Nanobody variants against a mannose-6-phosphate isomerase domain protein

The site on the mannose-6-phosphate isomerase type II C-terminal domain-containing protein posed a problem of mixed chemistry. Methionine and isoleucine lay among glutamines, lysines and glutamates, so a binder had to cover nonpolar surface while accommodating the charges around it.

Target sequence: MEVFDFNKIKAHPYNERNKNVLHSQDNFKVRIIKLPPNGNMPQCEMKSSVIFYIIKGMAQVTIDKEQKIVKEGQCLITKPAMLSLRTEEGVKIMAVQIELSHKECA

Starting nanobody: QVQLVESGGALVQPGGSLRLSCAASGFAVRDSLMHWYRQAPGKEREWVATIFGTDGYTAYEDSVKGRFTISRDDARNTVYLQMNSLKPEDTAVYYCAKLNDGVIDPRFQRSWGQGTQVTVSS

All structures and binding effects here were computed and would need experimental confirmation. Numbering runs sequentially along each chain, without an antibody scheme.

At the start, binder L33 and F52 lay against target M58 and I69, and binder L99 met target Q67 and I69. Binder D55 paired with target K71, while binder H35, Y37, W47 and R110 gathered around target E88. This design was the first lead, and each mutant was made from the lead of the time.

Mutant 1. Changing L to F at position 99, in CDR3, left predicted binding essentially unchanged. The ring kept the leucine's contacts with target Q67 and I69 and also reached Q60, without evident benefit. The change was not kept.

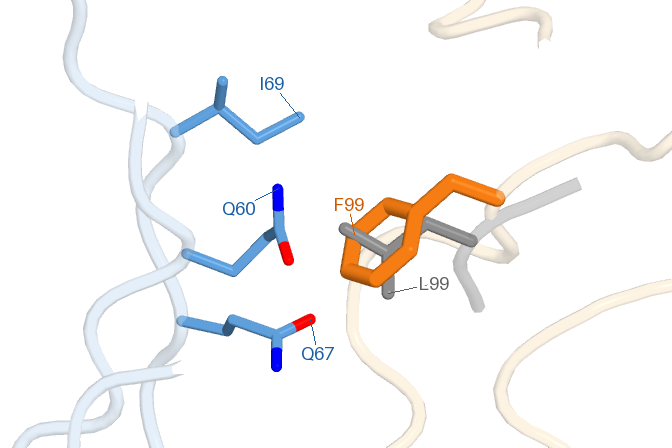
L to F at position 99, with the old side chain gray, the new one orange and target Q60, Q67 and I69 blue. Each close-up shows one of several predicted models, with close polar atoms joined by dashes; the discussion ignores those that don't recur across predictions.

Mutant 2. The combination of F to D at position 52, L to F at position 99 and I to T at position 104 scored far below the current lead. No reliable binding pose emerged. Since F99 alone had been harmless, suspicion fell on the polar replacements for binder F52, which had covered target M58 and I69, and binder I104, which had rested on target T62.

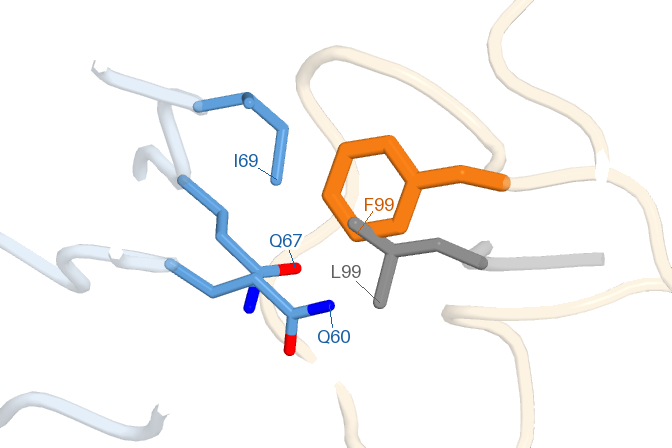
L to F at position 99, with target Q60, Q67 and I69.

Mutant 3. With H to R at position 35, F to D at position 52 and R to H at position 110, predicted binding was improved. In CDR1, R35 stayed against target E88 and added a salt bridge to E89. In CDR2, D52 traded nonpolar packing for a salt bridge to target K71. In CDR3, H110 still touched target E88, giving up the arginine's salt bridge but also its closeness to the like-charged target R86. The hydrogen bond to target E89 passed from binder Y57 to T50. Better charge matching may have explained the gain, though no change was isolated. This became the current lead.

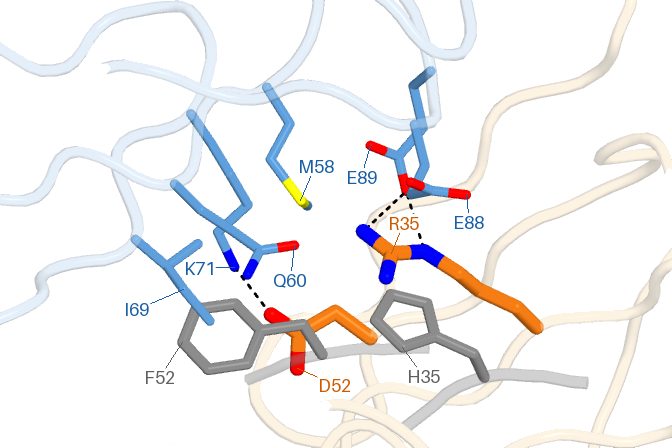
H to R at position 35 and F to D at position 52, with target M58, Q60, I69, K71, E88 and E89.

Mutant 4. Changing R to Y at position 35 and I to T at position 104 was predicted to be very harmful. The binder could not be placed with confidence. Tyrosine lacked the charge that had paired with target E89, and threonine offered less nonpolar surface to target T62 and K65. Either could have been responsible.

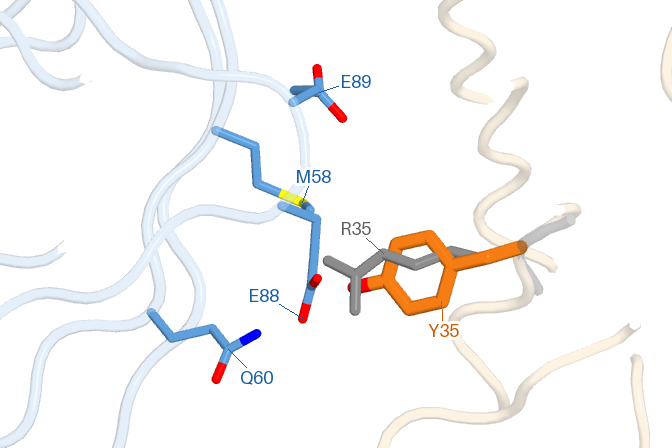
R to Y at position 35, with target M58, Q60, E88 and E89.

Mutant 5. After a change of D to Q at position 55, in CDR2, the modelled interface deteriorated. The salt bridge to target K71 disappeared, and the neutral glutamine found no lasting partner. Binder Y57 also came off target K71, and binder H110 off target E88. The acid therefore seemed to help hold this loop against the lysine, and it was retained.

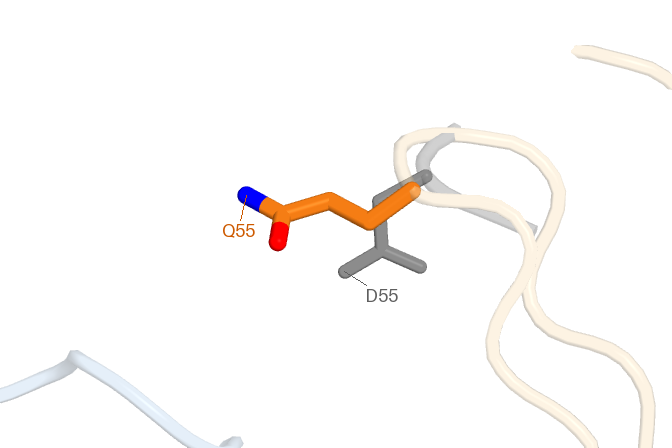
D to Q at position 55, with the old binder laid onto the new pose and no target residue near enough to draw.

Mutant 6. Predicted binding was sharply reduced by D to L at position 52 together with I to L at position 104. The old residues had paired with target K71 and leaned on target T62 and K65, respectively. With no trustworthy pose, the contacts could not show whether the lost charge or the altered side-chain shapes mattered.

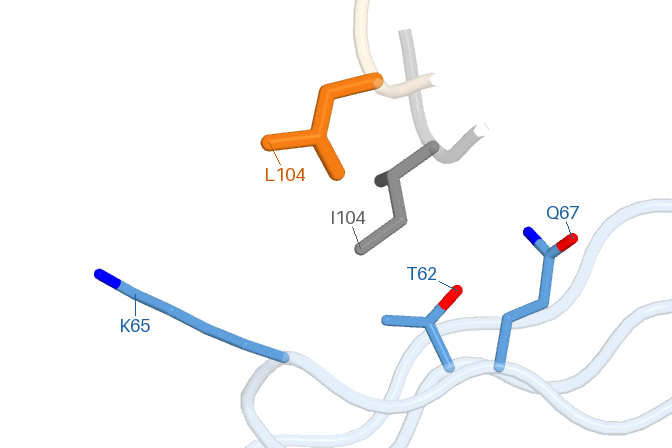
I to L at position 104, overlaid on the earlier pose, with target T62, K65 and Q67.

Mutant 7. Together, L to F at position 99, D to E at position 101 and H to Y at position 110 scored about level with the current lead. Binder F99, I104 and the V103 backbone gained contact with target Q67. However, binder E101 only grazed target Q67, K68 and I69, and binder Y110 hardly reached target E88. Gains and losses may have cancelled, and none of the changes was kept.

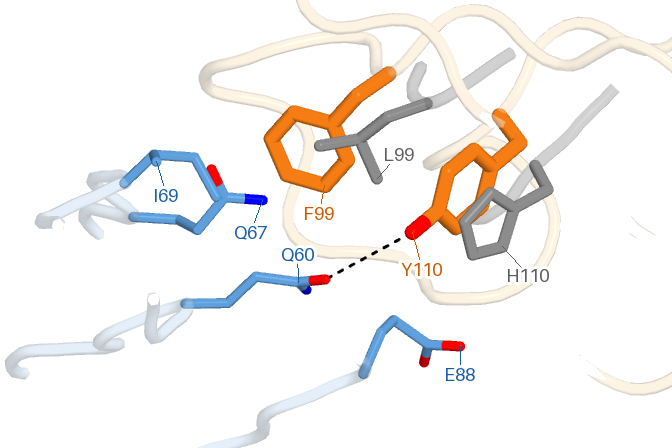
L to F at position 99 and H to Y at position 110, with target Q60, Q67, I69 and E88.

Mutant 8. The single change of T to D at position 54, in CDR2, scored far below the current lead. The threonine had only brushed target K71, yet its replacement left no dependable pose. The contacts did not explain this, although another acid beside binder D52 and D55 might have distorted the loop through repulsion.

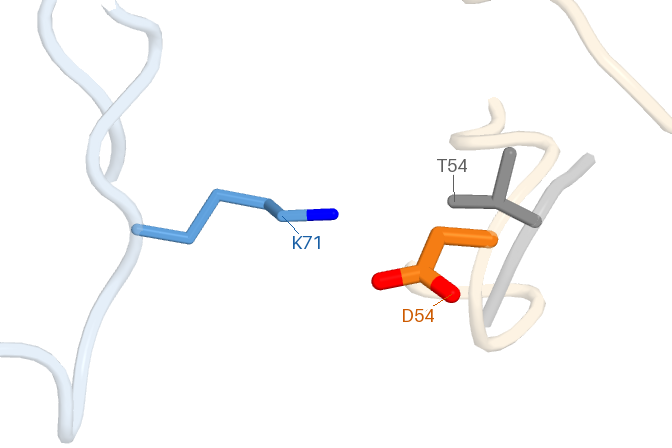
T to D at position 54, overlaid on the earlier pose, with target K71.

Mutant 9. Changing L to M at position 33 and L to T at position 99 greatly reduced predicted binding. The binder's placement became uncertain. Its L33 had covered target M58, and its L99 had met target Q60 and I69. A more flexible methionine, a shorter and more polar threonine, or both may have loosened that packing.

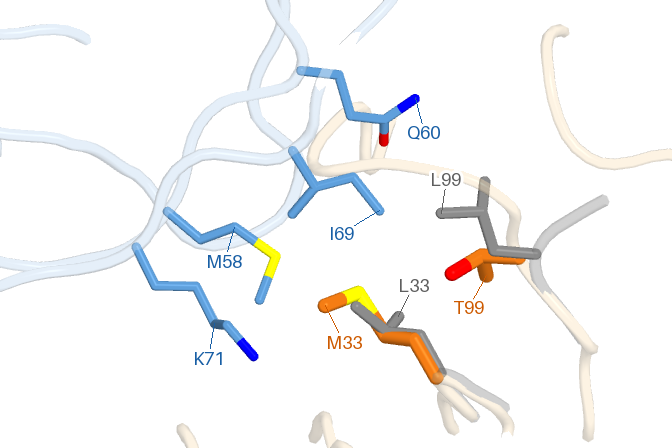
L to M at position 33 and L to T at position 99, overlaid on the earlier pose, with target M58, Q60, I69 and K71.

Mutant 10. The modelled interface deteriorated badly with D to A at position 52 and Y to W at position 57. Alanine lost the salt bridge to target K71 and supplied no packing in return. Tryptophan stayed on target M58 and K71 but exchanged E72 for G57 and E89, while binder H110 left target E88. The cost could have come from the emptied position or the bulkier ring.

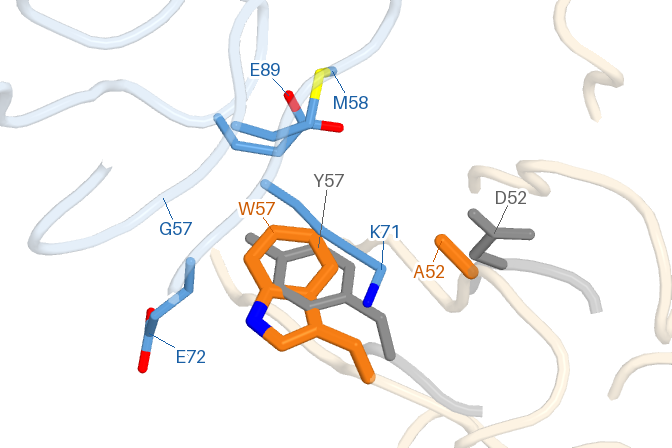
Y to W at position 57 and D to A at position 52, with target G57, M58, K71, E72 and E89.

Mutant 11. Changing L to F at position 99 and D to L at position 101 was predicted to be helpful. Binder F99 kept the contacts with target Q60 and I69. Where the aspartate had lacked a stable partner, binder L101 settled against target Q67 and I69, and the neighbouring G102 backbone hydrogen-bonded to target Q67. The new contacts suggested that wider nonpolar coverage helped, though L101 was never tested alone. Both changes entered the current lead.

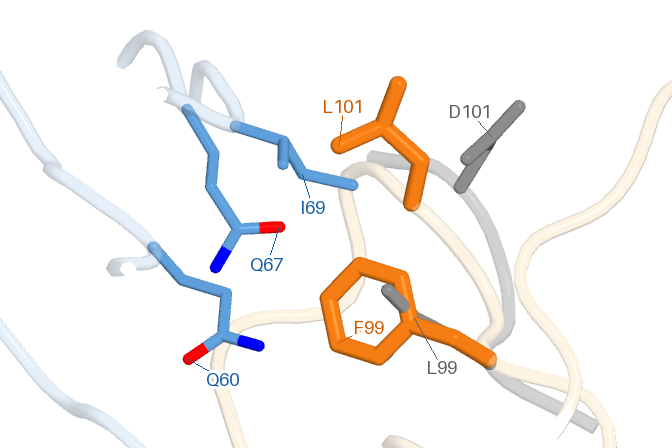
L to F at position 99 and D to L at position 101, with target Q60, Q67 and I69.

Mutant 12. Pairing L to Y at position 33 with T to L at position 50 scored far below the current lead. No convincing complex was modelled. Leucine could not supply the threonine's side-chain hydrogen bond to target E89, and tyrosine may have been too large beside target M58.

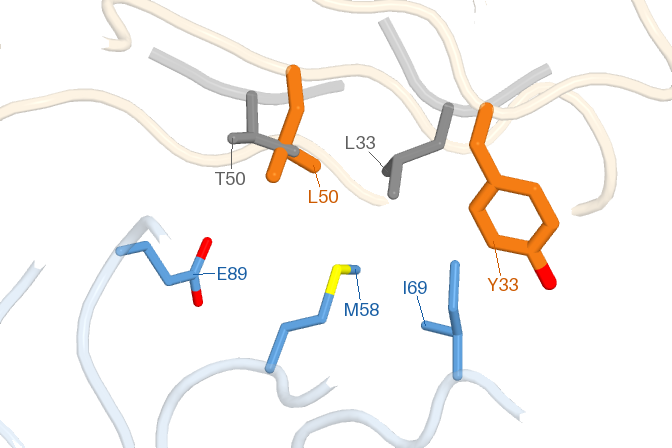
T to L at position 50 and L to Y at position 33, with target M58, I69 and E89.

Mutant 13. With R to L at position 35, L to F at position 101 and I to L at position 104, predicted binding was greatly reduced. Binder L35 still touched target E88 but had no salt bridge to E89. Target E89 also lost packing from binder T50, though it regained a hydrogen bond from binder Y57. Both CDR3 replacements kept their predecessors' contacts, making the missing charge a likely but unproven cause.

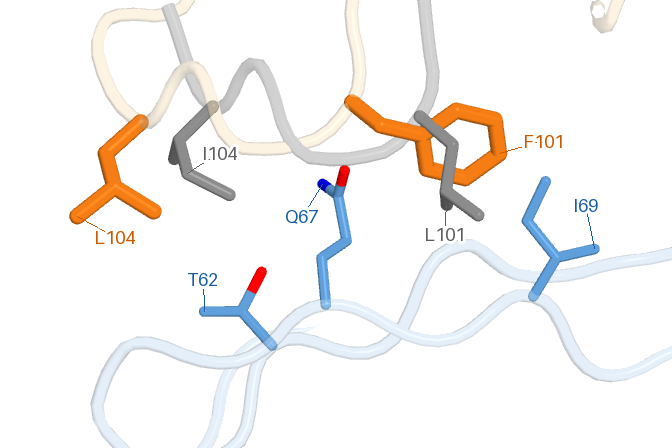
L to F at position 101 and I to L at position 104, with target T62, Q67 and I69.

Mutant 14. Changing S to A at position 32, in CDR1, was predicted to be harmless. Neither side chain engaged the target consistently, which probably explained the lack of effect. The current lead kept its serine.

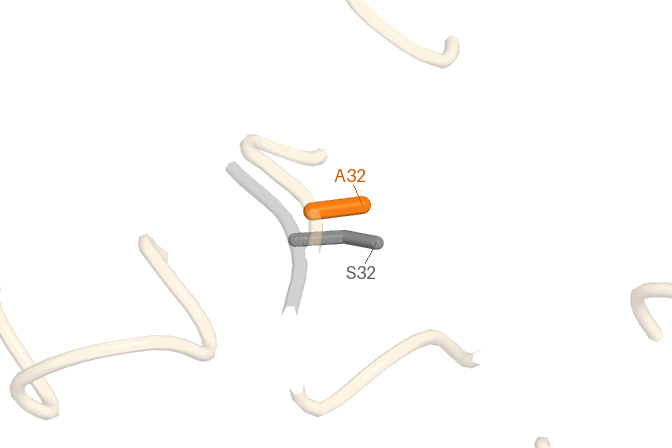
S to A at position 32, with no target residue near enough to draw.

Mutant 15. With D to F at position 52, the modelled interface improved. Restoring the starting residue removed a salt bridge to target K71, but the ring spread across target M58, I69 and K71. Binder L33 regained target I69, and binder Y37 packed against target E88 as binder H110 left it. Nonpolar coverage apparently outweighed the charge pair, suggesting that mutant 3 had gained through its other changes. This became the current lead.

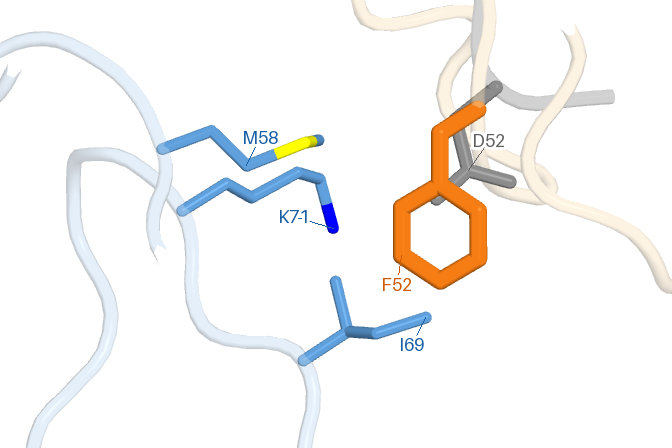
D to F at position 52, with target M58, I69 and K71.

Mutant 16. The set of L to W at position 33, Y to A at position 57 and G to L at position 102 was predicted to be strongly harmful. It yielded no credible pose. Tryptophan may have crowded target M58 and I69, alanine removed the ring lying over target G57, M58, K71 and E72, and leucine may have disturbed the backbone bond to target Q67. These effects could not be separated.

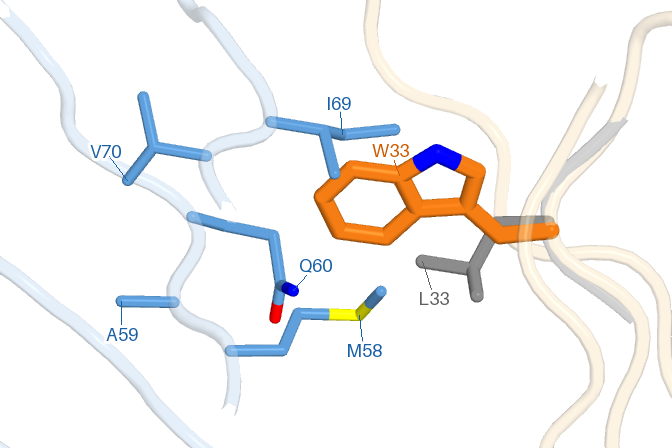
L to W at position 33, overlaid on the earlier pose, with target M58, A59, Q60, I69 and V70.

The best design was mutant 15, which scored far above the start, with a moderately confident predicted interface. It carried H to R at position 35, L to F at position 99, D to L at position 101 and R to H at position 110.

Final nanobody: QVQLVESGGALVQPGGSLRLSCAASGFAVRDSLMRWYRQAPGKEREWVATIFGTDGYTAYEDSVKGRFTISRDDARNTVYLQMNSLKPEDTAVYYCAKFNLGVIDPRFQHSWGQGTQVTVSS

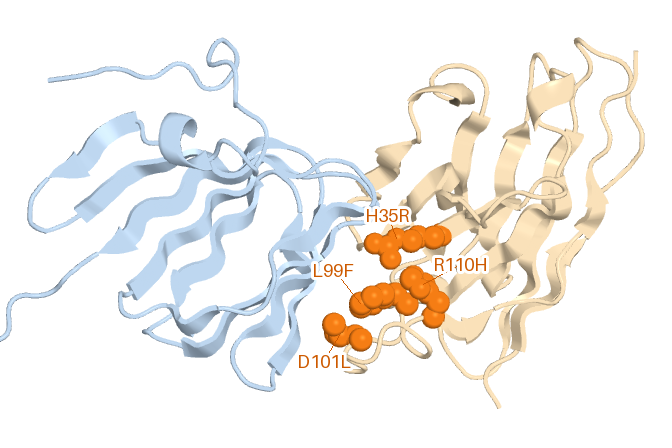
The final complex, with the target pale blue, the binder pale orange and side chains that differ from the start as orange spheres.

The predictions favored nonpolar cover over target M58 and I69, supplied by binder L33, F52 and Y57 and extended toward target Q67 by binder L101 and either F or L at position 99. Around that patch they favored matched polar partners: binder R35 and the T50 hydroxyl for target E89, and binder D55 for target K71. The clearest evidence, from single changes, was for phenylalanine over aspartate at position 52, for keeping the acid at 55 and for avoiding aspartate at 54. Mutants that removed R35 or replaced binder L33, T50, Y57, G102 or I104 all scored far lower, but each carried several changes, so those positions called for caution without being shown individually to be essential.